# Minibinder swaps against a UbiC transcription regulator-associated domain

The target is a UbiC transcription regulator-associated domain-containing protein from Bacillales.

Target sequence: MEFLKYEPEFSPISVFITRFFDNKSKKLVYEQETKFPIPTLITDDNIEIFEKEYLVKERKFAFNEDAFMTIYYLEELVYRSIT

Starting binder sequence: MTEEEKIEEFEKRFNRFMDSLIDLFEKQVGDEAMVKLLKQIKEKILSLYRQGFRPSSLEVIINQ

This is the structural model for those sequences.
Amino acid sequence: MEFLKYEPEFSPISVFITRFFDNKSKKLVYEQETKFPIPTLITDDNIEIFEKEYLVKERKFAFNEDAFMTIYYLEELVYRSIT
Amino acid sequence: MTEEEKIEEFEKRFNRFMDSLIDLFEKQVGDEAMVKLLKQIKEKILSLYRQGFRPSSLEVIINQ
């Protein structure tokens, strides 16, 4: 007797995953996993990763059964002789 | 279990999940913009579930 079915099931959050992708190449730049939420970024926020500066261009959120995932797409700022 | 009973059980679990998440952002980060956004996302996902969309696991993606 099959009383067991796939059921969507949500548990209390156990992990927060943040992923940063290069918006042009779509390659992963950095990933962070924490047990607590971290402050979120919005479009045009400036962030430095491994001594490079980026602007946030897009973000997406994803929900797993016990995880909250934030995905950022970044555009690298290319510093020139203007300053 | 009826479809309505399944919907009510999902809503109960999802509300608890989302309320826990919202509470963490409010109390541990103090991110009011994120709290507002998560409340909007909660309402949208509940609406979609009632319309018959059944997300499996990772793909619940919300626009900004």

All structures and effects on binding described here are computed predictions, not measurements.

## Design 1

Q: Gain, loss or no change from Gln28Ile?

A: A predicted gain. In the binder's first helix, Gln28 only grazes target Phe36 and Pro37, whereas isoleucine settles against Pro37. A nonpolar side chain probably suits the proline ring better than an amide does. Elsewhere, binder Tyr49 gains a hydrogen bond to target Glu7. The swap is carried forward.

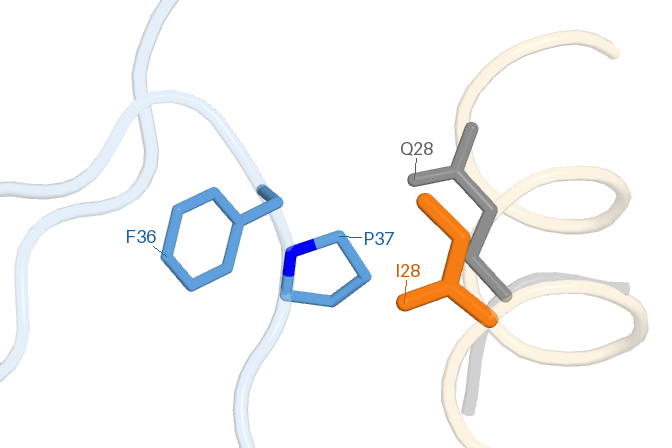
Gln28Ile beside target Phe36 and Pro37, with the old side chain gray, the new one orange and target residues blue. Throughout, dashed lines are the polar contacts of just the one model drawn; some don't hold up in repeat predictions, and the text doesn't count them.

## Design 2

Q: What does Leu37Val do to the interaction with the target?

A: It greatly loosens the predicted interaction compared with the best design so far. Leu37, in the second helix, rests on target Phe61. Valine is shorter and less favorable in a helix, and either property could matter, but this variant cannot be placed reliably on the target. Leucine stays.

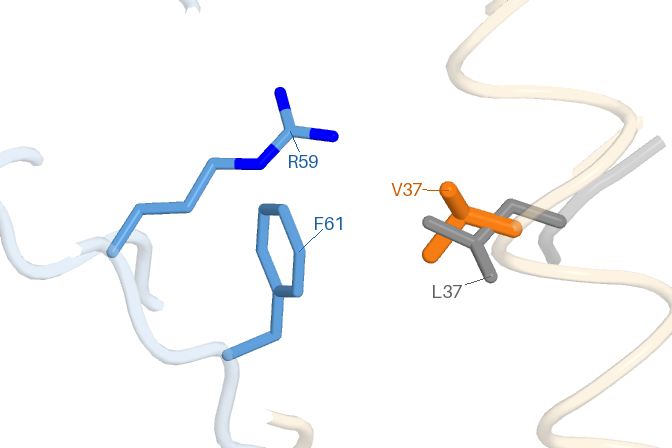
Leu37Val with target Arg59 and Phe61.

## Design 3

Q: True or false: Leu21Phe weakens binding to the target.

A: True, predicted binding becomes much weaker. Leu21, in the first helix, fits among target Phe16, Phe63 and Phe68. Phenylalanine keeps these partners and adds target Ile13, but binder Phe17 loses target Asp66 and Ala67, and binder Leu37 loses target Phe61. The larger ring may push neighboring contacts apart. The swap is dropped.

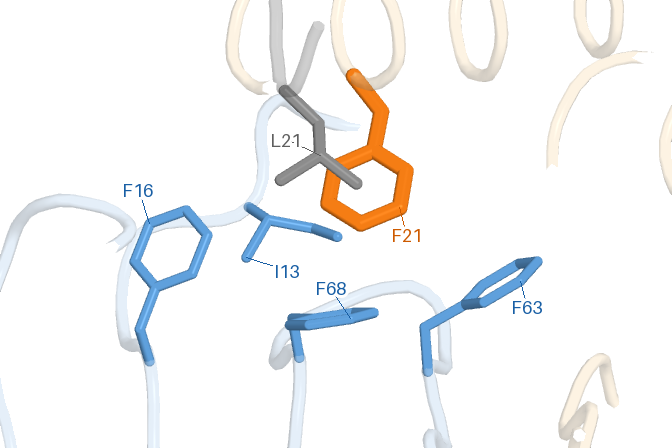
Leu21Phe among target Ile13, Phe16, Phe63 and Phe68.

## Design 4

Q: Would Arg13His disrupt binding to the target?

A: No, modelled binding looks undisturbed. Both side chains lie against target Phe10 from the first helix, which suggests that this contact does not need arginine's full positive charge. The best design so far keeps Arg13.

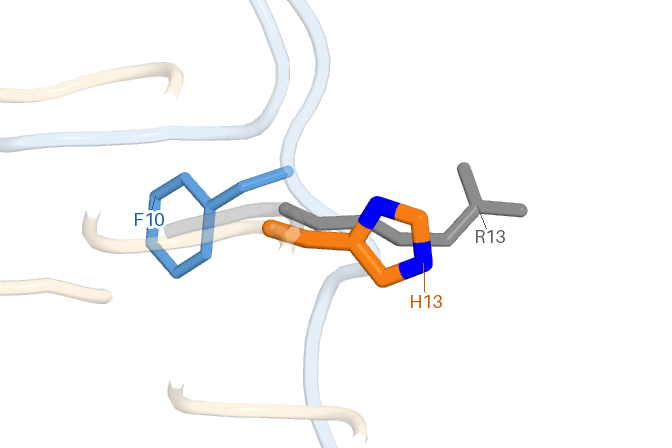
Arg13His next to target Phe10.

## Design 5

Q: If Val29Gly + Ile61Asp went into the binder, would the complex be more or less stable?

A: About equally stable, by prediction. Val29, in the first helix, contacts target Pro37 and Pro39, while glycine only brushes Pro37. In the binder's strand, Ile61 has no consistent partner; aspartate meets target Lys60 but also nears the like-charged target Glu58. The effects may be small or may offset each other. Neither swap is kept.

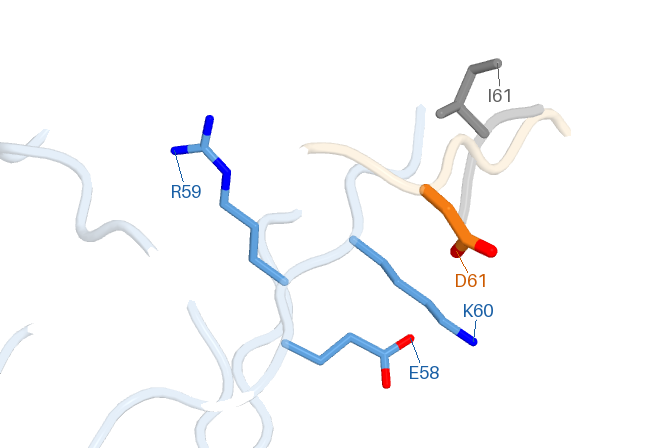
Ile61Asp near target Glu58, Arg59 and Lys60, with the old binder overlaid on the new pose.

## Design 6

Q: Does Ile61Leu sacrifice binding strength?

A: No, predicted strength is preserved. Neither side chain makes lasting contact with the target from this strand position, so the altered branching probably has little to disturb. Ile61 remains.

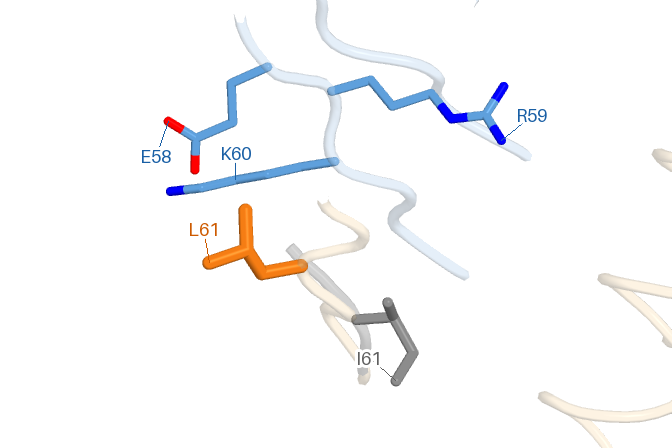
Ile61Leu near target Glu58, Arg59 and Lys60, with the old binder overlaid on the new pose.

## Design 7

Q: Gain, loss or no change from Ser57His?

A: A predicted loss. Ser57, in a binder loop, skims target Pro8. Histidine instead makes glancing contact with target Phe63 and Asn64, and binder Arg13 comes away from target Phe10. The ring seems to add bulk without finding a firm partner, and serine stays.

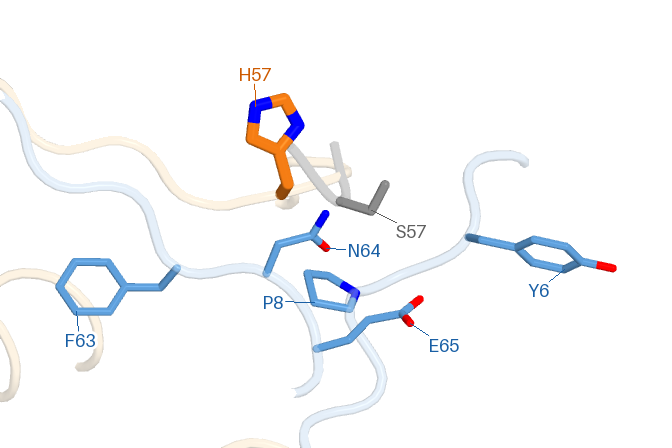
Ser57His with target Tyr6, Pro8, Phe63, Asn64 and Glu65.

## Design 8

Q: What does Leu21Lys + Leu58Gln do to the interaction?

A: It loosens the computed interaction drastically, leaving no trustworthy bound arrangement. Binder Leu58, in a loop, has no regular target contact beforehand, whereas Leu21 sits among target Phe16, Phe63 and Phe68. Burying a charge among those rings is the likelier cause, although the paired swaps cannot be separated. Both are dropped.

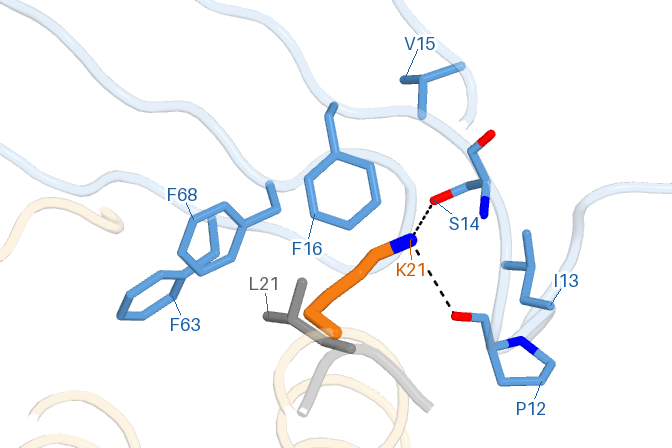
Leu21Lys with target residues including Ile13, Phe16, Phe63 and Phe68.

## Design 9

Q: True or false: Arg13Ile + Pro55Tyr makes a weaker binder.

A: True, it is predicted to be weaker. Isoleucine keeps Arg13's contact with target Phe10. In the loop, Pro55 lightly touches target Glu7 and Pro8, and tyrosine leans more fully on Pro8. However, the binder's own Phe10 parts from target Phe10. Either swap could be responsible, and neither is kept.

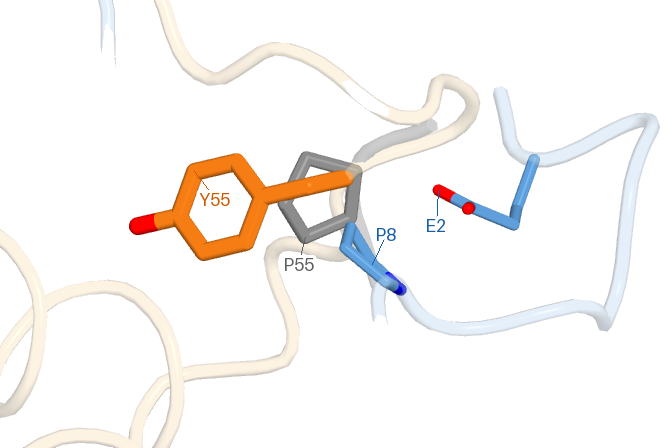
Pro55Tyr with target Glu2 and Pro8.

## Design 10

Q: Would Glu9Leu disrupt binding to the target?

A: No, it enhances predicted binding. Neither glutamate nor leucine steadily touches the target from this spot in the first helix, so the contacts do not explain the gain. Glu9Leu joins Gln28Ile in the best design so far.

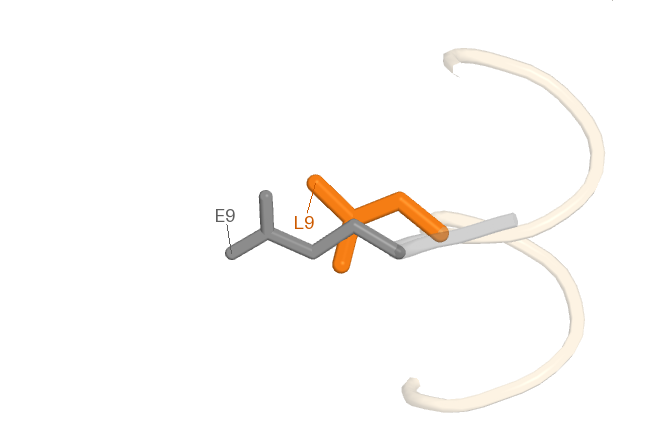
Glu9Leu, with no target residue close enough to be drawn.

## Design 11

Q: With Leu21Glu in the binder, would the complex be more or less stable?

A: Far less stable, according to the prediction, and no dependable binding mode emerges. In the best design so far, Leu21 is surrounded by target Ile13, Phe16, Phe63 and Phe68. Glutamate would presumably have to shed water there with no opposite charge to compensate. Together with the phenylalanine and lysine variants, this points to a site selective for both shape and nonpolar character. Leucine stays.

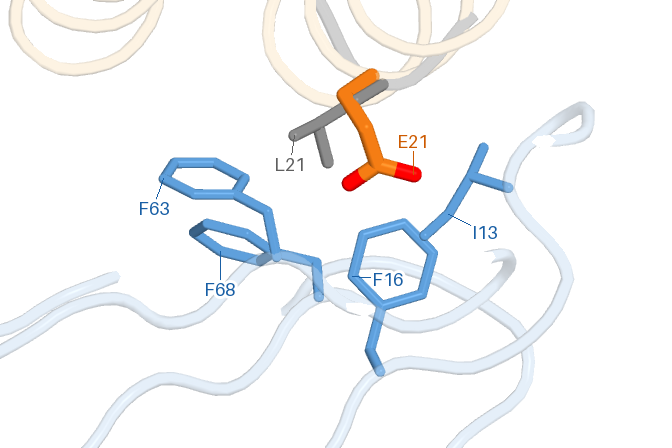
Leu21Glu among target Ile13, Phe16, Phe63 and Phe68, with the variant overlaid on the earlier pose.

## Design 12

Q: Does Phe14Tyr + Glu59Tyr sacrifice binding strength?

A: Yes, a great deal of predicted strength is lost. Position 14, in the first helix, switches from target Phe10 to target Phe63. Loop residue 59 trades a salt bridge with target Lys60 for packing and a backbone hydrogen bond with target Phe63. Binder Arg13, Phe17 and Ser20 also lose contacts along the target loop from Phe10 to Ile13, which may outweigh the additions. Neither swap can be blamed alone, and both are dropped.

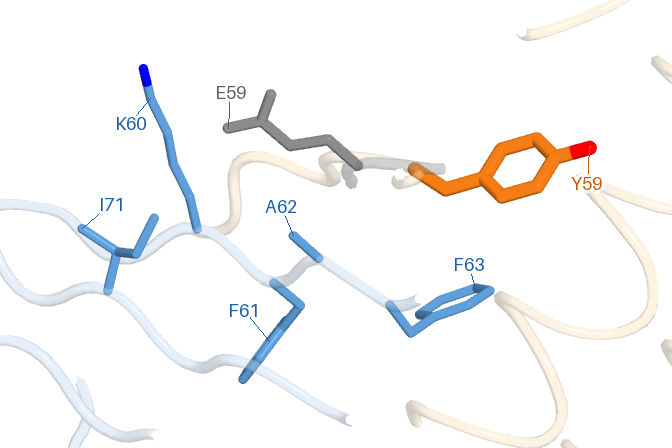
Glu59Tyr with target Lys60, Phe61, Ala62 and Phe63.

## Design 13

Q: Gain, loss or no change from Val29Met?

A: A computed loss. Valine and methionine both cover target Pro37, Ile38 and Pro39, so the longer chain reaches nothing new. Binder Met34 loses target Phe68, which might reflect crowding, though contacts gained elsewhere leave the cause uncertain. Val29 remains.

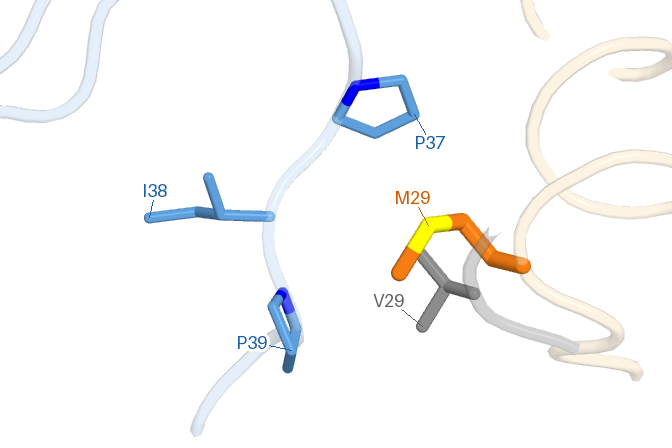
Val29Met against target Pro37, Ile38 and Pro39.

## Design 14

Q: What does Ser57Phe do to the interaction?

A: It sharply loosens the predicted interaction, and the binder's placement becomes unreliable. Serine hardly reaches target Pro8, yet both histidine and phenylalanine do worse in its place. The loop may need a small residue to fit or to keep its shape. Ser57 stays.

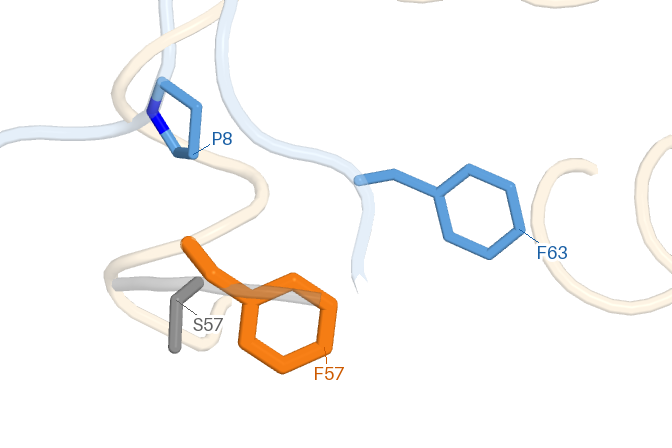
Ser57Phe near target Pro8 and Phe63, with the variant overlaid on the earlier pose.

## Design 15

Q: True or false: Tyr49His weakens binding to the target.

A: True, binding is expected to weaken. Tyr49, in the second helix, both hydrogen-bonds to target Glu7 and lies against it. Histidine keeps the bond but loses the packing, suggesting that tyrosine's larger ring contributes too. The swap is dropped.

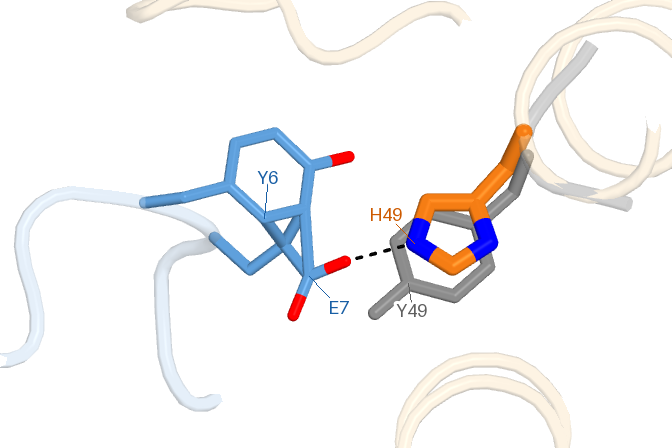
Tyr49His beside target Tyr6 and Glu7.

## Design 16

Q: Would Phe25Tyr disrupt binding to the target?

A: No, it enhances modelled binding. This first-helix ring stays against target Pro37, Thr40 and Phe68, while the added hydroxyl hydrogen-bonds to the backbone of target Ile38. Adding a polar bond while preserving the ring's fit plausibly explains the gain, even though binder Asp31 loses its bond to target Thr40 and binder Val60 leaves target Phe63. The swap is carried forward.

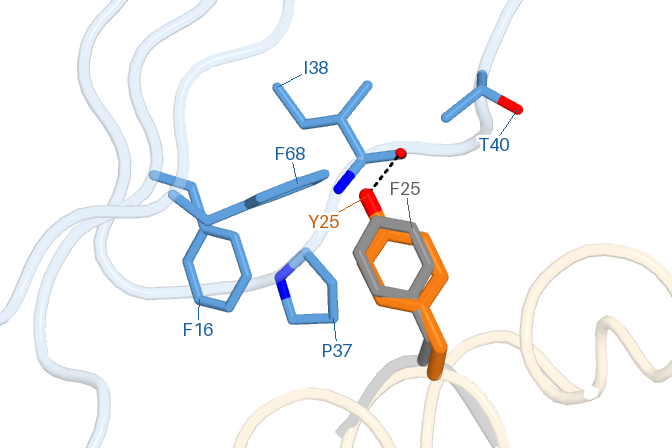
Phe25Tyr with target Phe16, Pro37, Ile38, Thr40 and Phe68.

## Design 17

Q: If Leu38Met went into the binder, would the complex be more or less stable?

A: Less stable, by prediction. From the second helix, Leu38 spans target Phe63 and Phe68, but methionine holds only Phe68. Branched leucine probably fills the space between these rings better than a flexible, unbranched chain. Leu38 remains.

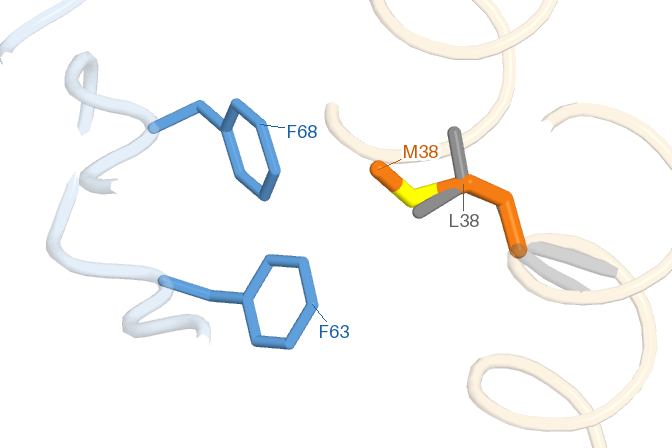
Leu38Met beside target Phe63 and Phe68.

## Design 18

Q: Does Leu24Ala + Leu58Arg sacrifice binding strength?

A: No, predicted strength improves. In the first helix, alanine keeps Leu24's contact with target Pro37 but gives up target Phe16. Binder Leu58 by now touches target Phe10 and Phe63, with a backbone hydrogen bond to the latter; arginine rests on target Tyr6 instead. Binder Glu59 exchanges its salt bridge with target Lys60 for a hydrogen bond to target Asn64, and binder Pro55 settles on target Pro8. The loop appears to find a new seat, though neither swap can take sole credit. Both are carried forward.

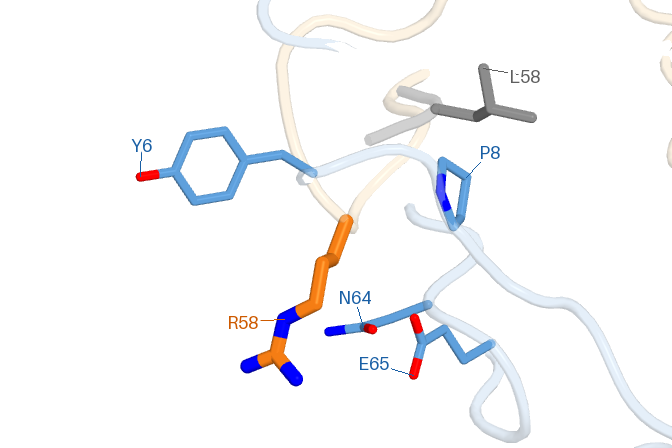
Leu58Arg with target Tyr6, Pro8, Asn64 and Glu65, with the old binder overlaid on the new pose.

## Design 19

Q: Gain, loss or no change from Phe14Trp?

A: No notable change is predicted. Tryptophan retains the contact with target Phe10 and adds target Phe63, but binder Leu38 loses target Phe68 and binder Ile45 loses target Phe63. The bigger ring seems merely to redistribute packing, and Phe14 stays.

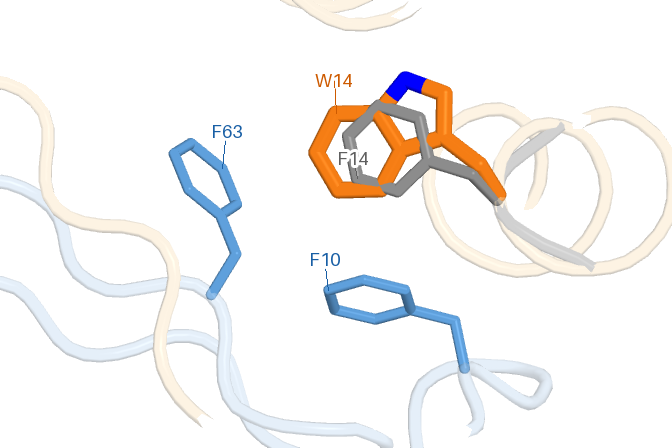
Phe14Trp with target Phe10 and Phe63.

## What this target wants from a binder

The overall best is design 18, which carries Glu9Leu + Leu24Ala + Phe25Tyr + Gln28Ile + Leu58Arg. It is predicted to bind far better than the starting binder, with a confidently modelled interface.

Final sequence: MTEEEKIELFEKRFNRFMDSLIDAYEKIVGDEAMVKLLKQIKEKILSLYRQGFRPSSREVIINQ

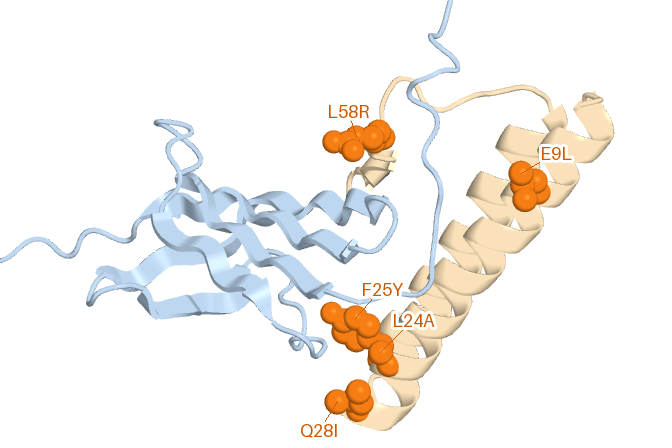
The final complex, with the target pale blue, the binder pale orange and side chains that differ from the start as orange spheres.

The predictions favor a closely fitted nonpolar face over target Phe16, Phe61, Phe63 and Phe68, with leucine preferred at binder positions 21, 37 and 38. Binder rings at 10, 14 and 17 cover target Phe10. Around target Pro37, the favored binder residues are isoleucine at 28, valine rather than methionine at 29, and tyrosine at 25, which both packs and bonds to the target backbone. Tyrosine at 49 plays a similar double role with target Glu7.

Binder Ala24 and Arg58 are favored as a pair, and Leu9 helps without an evident contact. Positions 13 and 61 tolerate some variation. The predictions argue against a charge or an aromatic ring at 21, a shorter side chain at 37, methionine at 38, histidine at 49 and bulky rings at 57.